The target is a hydrogenase maturation protease from Rhodobium. The site on it is formed by two helices and the nearby loops, where hydrophobic side chains lie among charged ones.

Target sequence: MLIIGVGHPMRGDDAAGPIAAERLADRGLDAIVLDGEGARLIHAWEGRDQIVVIDAADGGGPPGTVHVIDAAKEALSSGRFHYSSHAFGLAEAVETSRALGDLPPNFTIYAITGADFTLGKSLSPDVAAAVERVVERIAESAEKAEMP

The starting design is a helical minibinder of 89 residues: NIIDKVLKILLKKLEEAPEEEKEVIKLGIRMVIDFSVYVLEHGIEFDDKDILKIFEFALKKLEKNDKDSPEVKAFKKVIEILEEFLKNQ

All structures and outcomes here are computed, so statements about binding describe how good a predicted interface looks and have not been tested in the laboratory.

At the start, the binder's first helix lays D4 and L7 against target F88 and L11 against target T96, while its K8 hydrogen-bonds to the backbone of target A87. From the second helix, K26, I29 and R30 gather around target L100. Further along, binder I33, V37 and L40 cover target E37, A39, R40, I42 and H43. Each mutant carries a substitution in the binder and is compared with the parent, meaning the best design up to that point.

K26I, in the second helix, sends computed binding sharply down. The lysine rests against target L100, whereas the isoleucine mutant cannot be placed on the target with any confidence. A hydrophobic residue might seem a natural partner for leucine, but lysine's long, flexible chain and charged tip may suit this position in a way that a short, branched one does not.

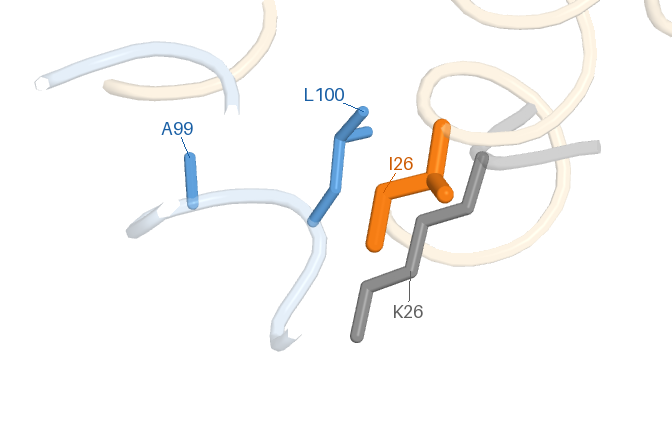
K26I beside target A99 and L100, with the old side chain in gray, the new one in orange and target residues in blue. The close-ups each come from a single predicted structure, whose polar contacts are dashed; only those that persist from model to model count as bonds in the text.

With R30I, one turn along the same helix, computed binding goes down. The arginine touches target L100, hydrogen-bonds to its backbone and forms a salt bridge with target D102. Isoleucine keeps only the nonpolar contact. Binder D34 gains a hydrogen bond to target H43 and is no longer close to the like charge of target E46, but this apparently does not repay the loss.

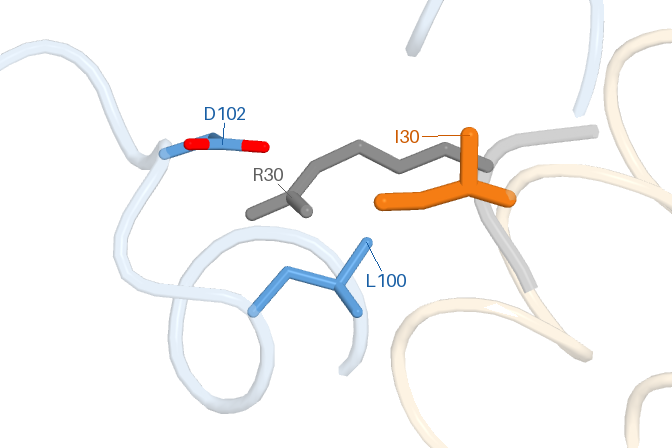
R30I with target L100 and D102.

L40F, further along the second helix, raises computed binding. Leucine lies against target E37 and R40, while phenylalanine contacts R40 alone. A flat aromatic ring can sit well against an arginine side chain, so a better fit to that residue may explain the gain. This mutant becomes the parent.

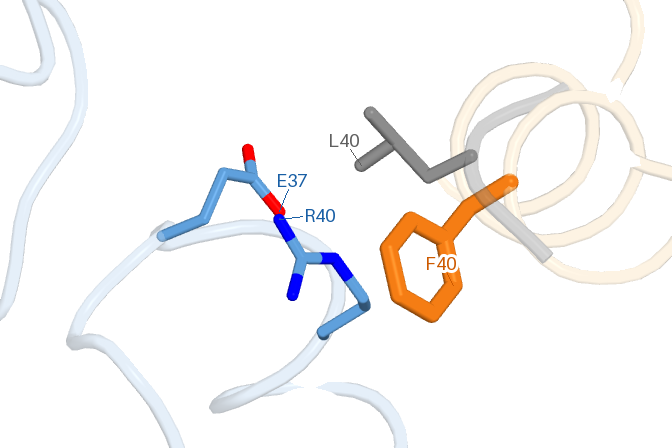
L40F with target E37 and R40.

Changing the same position again, F40H, leaves computed binding about level. Histidine leans on target R40 as phenylalanine does, which suggests that a flat ring matters more here than strong hydrophobicity. The parent keeps F40.

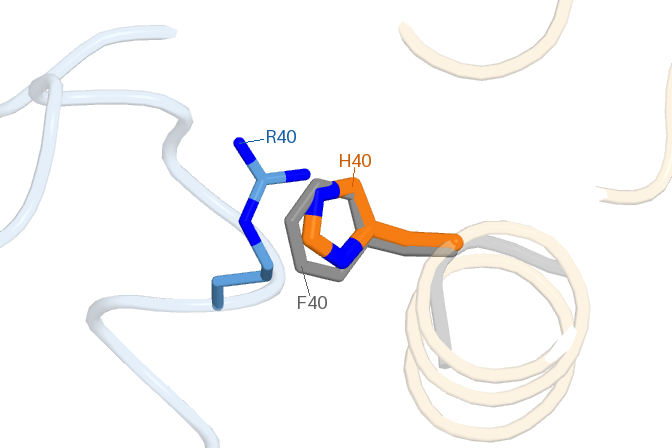
F40H next to target R40.

Computed binding hardly moves with E41H, at the neighbouring position in the second helix. The glutamate only grazes target H43, and the histidine makes no lasting contact with the target. There seems to be little to lose at this edge of the interface, and E41 stays.

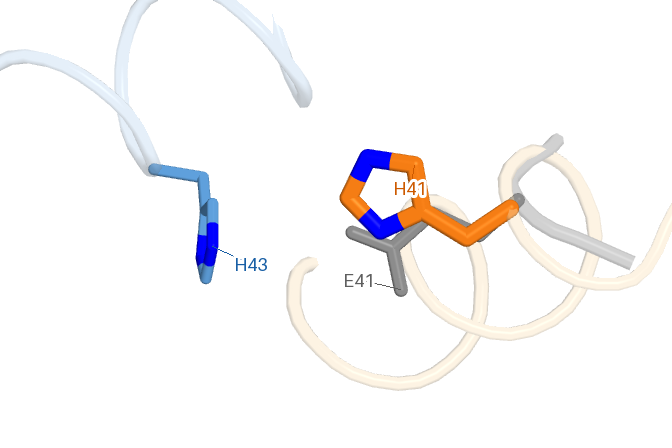
E41H next to target H43.

H42N, also in the second helix, makes no real difference to computed binding. Neither histidine nor asparagine keeps in touch with the target, so exchanging these polar side chains probably leaves the interface as it is. The substitution is not carried forward.

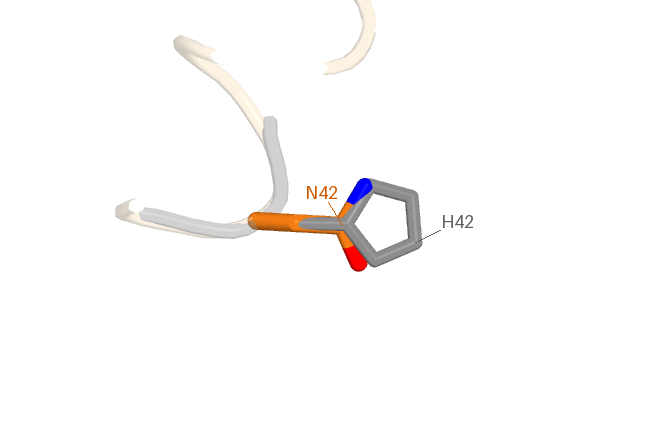
H42N on the binder, with no target residue near enough to draw.

For A74G, in the fourth helix, computed binding holds steady. This position has no stable contact with the target before or after. Glycine generally makes a helix less stable than alanine does, but any such cost does not show in the prediction, and the parent is unchanged.

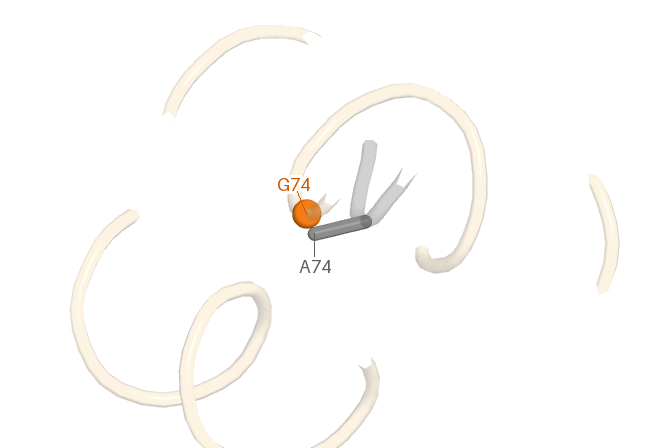
A74G, with no target residue close enough to appear.

I33P, in the middle of the second helix, brings computed binding far down. Isoleucine sits against target A39 and I42, a hydrophobic patch well matched to it, and the proline mutant yields no reliable model of the complex. Proline lacks the backbone NH needed for helical hydrogen bonding, so it probably distorts the main contact helix as well as removing that packing.

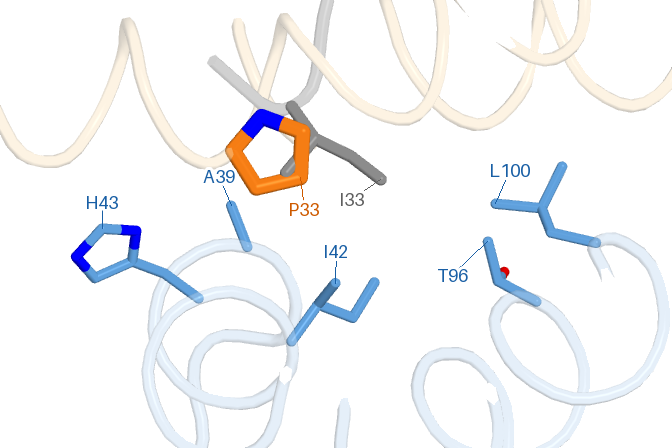
I33P among target A39, I42, H43, T96 and L100.

Computed binding goes up with D4G, near the start of the first helix. The aspartate presses against target E37 and F88, which puts its negative charge close to that of E37. Glycine only brushes F88. Relief from a repulsion that brings little in return is a plausible reason for the gain, even though some packing goes with it. The parent is now D4G+L40F.

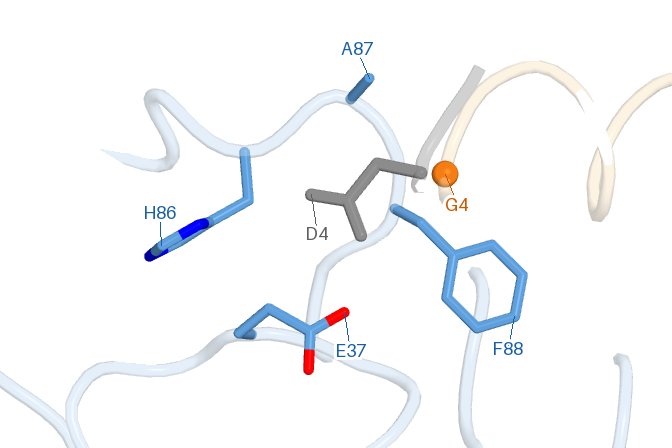
D4G with target E37, H86, A87 and F88.

L7M, one turn further along the first helix, lowers computed binding. Both leucine and methionine lie against target F88, and in the mutant binder K8 also reaches that ring, so the contacts do not explain the drop. Methionine's longer, more flexible chain may simply settle less well here. L7 is retained.

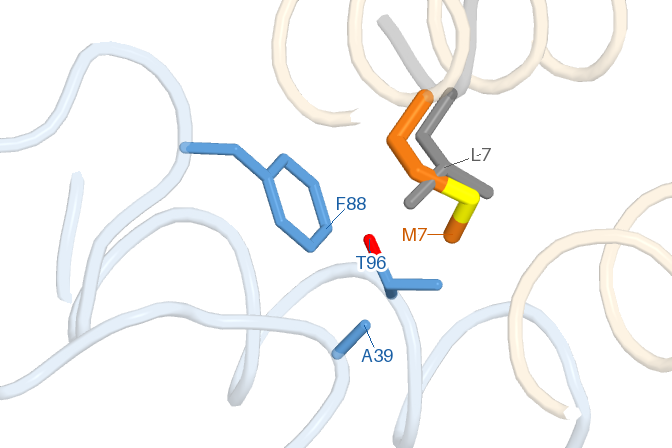
L7M with target A39, F88 and T96.

E15L, later in the first helix, moves computed binding up. The glutamate has no persistent target contact, and the leucine just reaches target A99. So light a touch is a thin explanation. Leucine may extend the binder's hydrophobic face, or losing a negative charge may help near a site with several acidic residues. The substitution is kept, making the parent D4G+E15L+L40F.

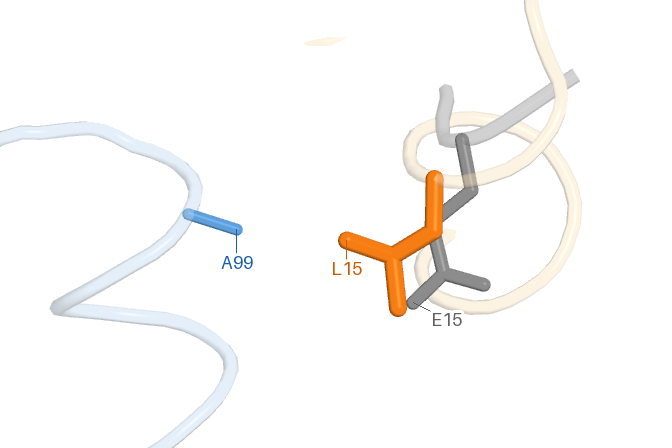
E15L next to target A99.

With L7S, computed binding stays about where it is. Serine still touches target F88, as leucine does. Elsewhere, binder K8 comes to lie against target E92 and forms a salt bridge with it, and binder V37 gains contact with target A39. These additions may offset the smaller hydrophobic surface at position 7. The parent keeps its leucine.

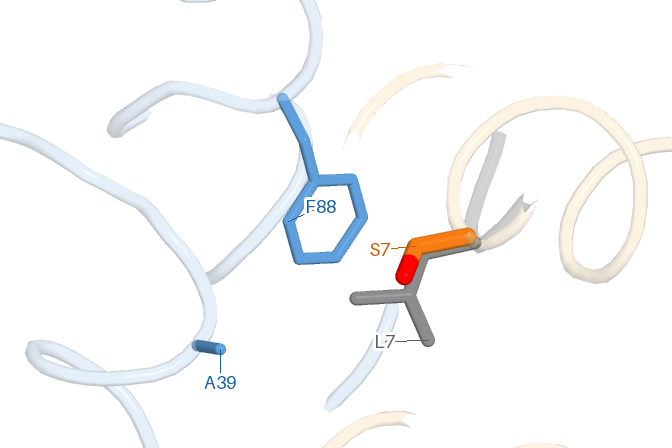
L7S with target A39 and F88.

G4E returns an acid to the first helix, and computed binding is essentially unchanged. Where glycine scarcely meets target F88, glutamate lies against A87 and F88 and hydrogen-bonds to target H86 and the F88 backbone. It also brings a negative charge back near target E37. Being longer than aspartate, it seems to reach partners that balance the repulsion. G4 stays.

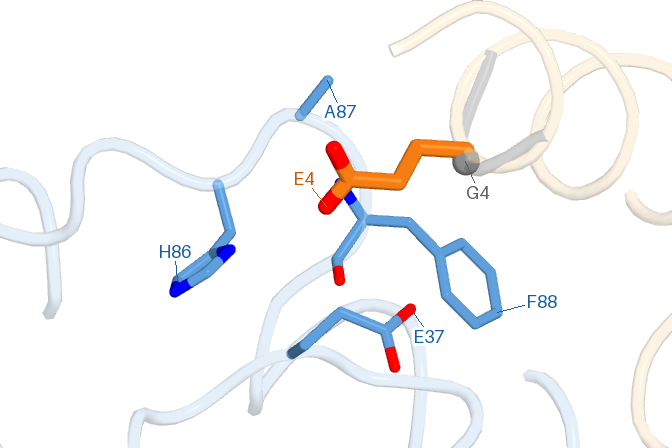
G4E with target E37, H86, A87 and F88.

G4V, at the same position, takes computed binding down. Valine makes fuller contact with target F88 than glycine does, but binder L14 loses its contact with target A99, and binder D34 comes near the like charge of target E46. These distant changes suggest that the branched side chain shifts how the binder sits, without offering any hydrogen bonds in compensation.

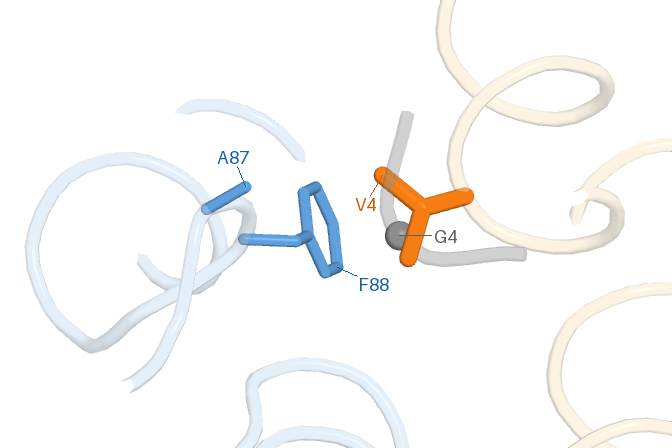
G4V with target A87 and F88.

I3L, next door in the first helix, has no appreciable effect on computed binding. Neither isomer is in regular contact with the target, so moving the branch point of the side chain probably matters little to the interface. The parent retains I3.

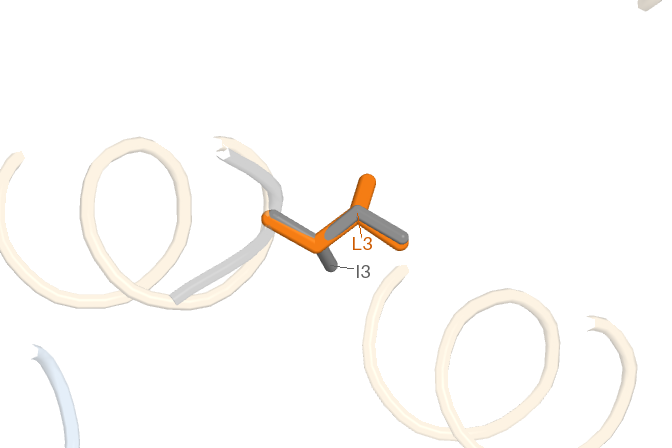
I3L on the binder, with no target residue within drawing range.

Computed binding falls steeply with K26Y in the second helix. The parent's lysine lies along target L100, but with tyrosine the prediction finds no dependable bound arrangement. An aromatic ring thus fares as poorly as isoleucine at this position. Lysine's flexibility, its charge or both may be needed, and these mutants cannot separate the possibilities.

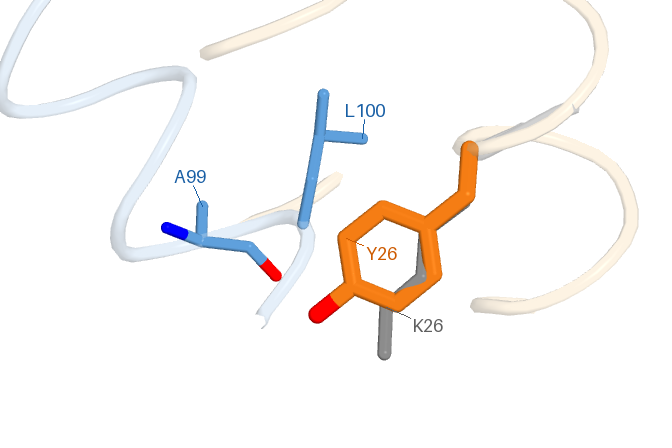
K26Y laid onto the parent's pose, with target A99 and L100.

V37T, also in the second helix, pushes computed binding down. Valine contacts target R40 and H43, while threonine keeps only H43, and binder I33 loses its contact with target A39. The two side chains have nearly the same shape, so the likely cause is the hydroxyl that replaces a methyl group in a spot better suited to nonpolar packing.

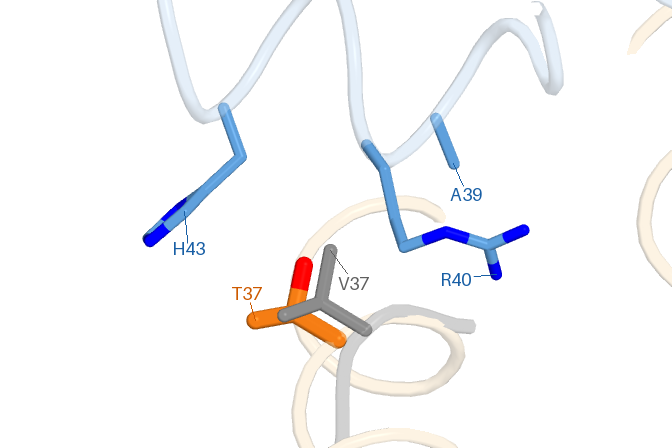
V37T with target A39, R40 and H43.

When R30I is made on the D4G+E15L+L40F parent, computed binding goes a long way down. Arginine's hydrogen bond to the backbone of target L100 and its salt bridge with target D102 give way to simple contact with L100. The drop is larger than on the starting design, perhaps because binder D34 gains no hydrogen bond this time. In both backgrounds, nonpolar contact appears unable to replace what the arginine's charged head provides.

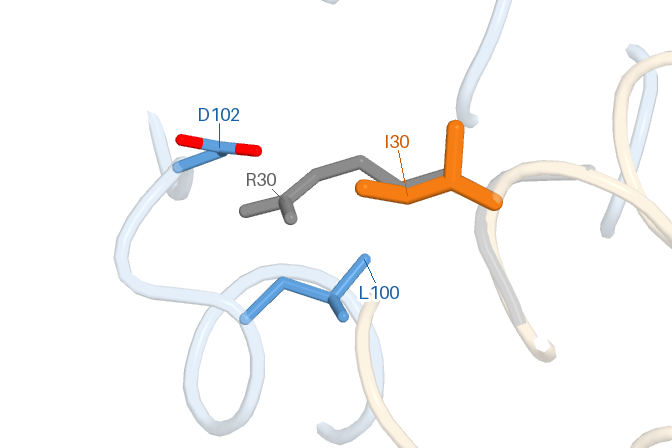
R30I in the D4G+E15L+L40F background, with target L100 and D102.

N1S, in the loop at the binder's amino terminus, leaves computed binding much the same. Asparagine and serine each make only a glancing contact with target A87, as might be expected of small polar residues at a chain end. The substitution is not adopted.

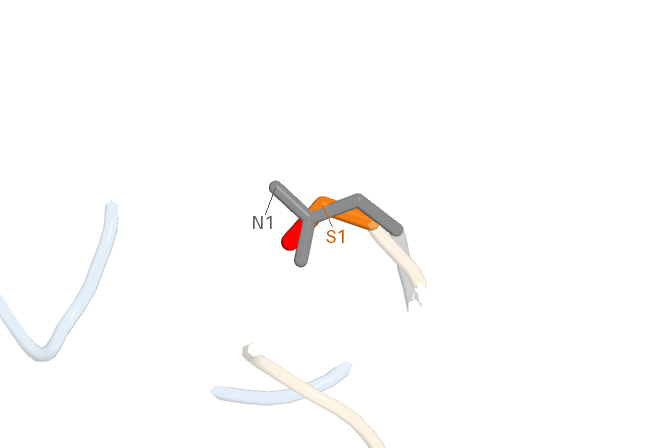
N1S, with no target residue near enough to be shown.

The best design overall is D4G+E15L+L40F. Its computed binding is far above that of the starting design, and its interface is predicted with confidence.

Final sequence: NIIGKVLKILLKKLLEAPEEEKEVIKLGIRMVIDFSVYVFEHGIEFDDKDILKIFEFALKKLEKNDKDSPEVKAFKKVIEILEEFLKNQ

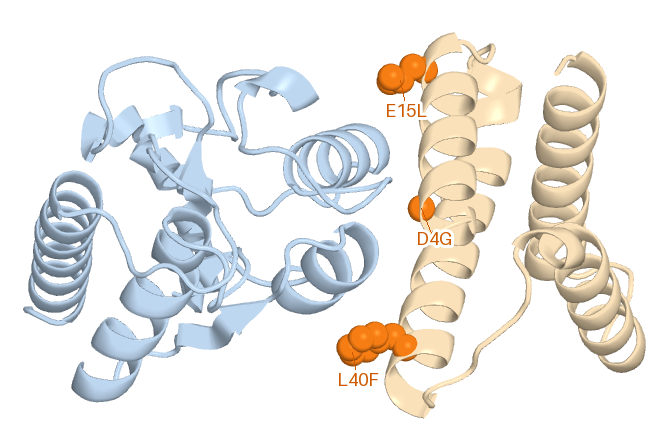
The whole final complex, with the target in pale blue, the binder in pale orange and the side chains changed by D4G+E15L+L40F as orange spheres.

For this target, the predictions favor a mostly hydrophobic face on two helices, with a positive charge aimed at target D102. The binder's second helix carries most of the interface. It does best with lysine at 26 against target L100, arginine at 30 reaching the L100 backbone and D102, isoleucine at 33 on target A39 and I42, nonpolar valine at 37 on target R40 and H43, and a flat ring at 40, phenylalanine or histidine, against target R40. Binder I29, L11 and L14 add hydrophobic contact with target L100, T96 and A99 respectively, though no mutant tests them.

On the binder's first helix, the predictions favor leucine over glutamate at 15, and leucine or serine over methionine at 7, beside target F88. Position 4 does best with glycine, or with a glutamate that can hydrogen-bond to the target loop, and less well with aspartate or valine. The other things to avoid in the binder are isoleucine or tyrosine at 26, trading the arginine at 30 for a hydrophobic residue, proline at 33 and a polar threonine at 37. Binder positions 1, 3, 41, 42 and 74 make little or no contact with the target, and the substitutions tried there leave computed binding about unchanged.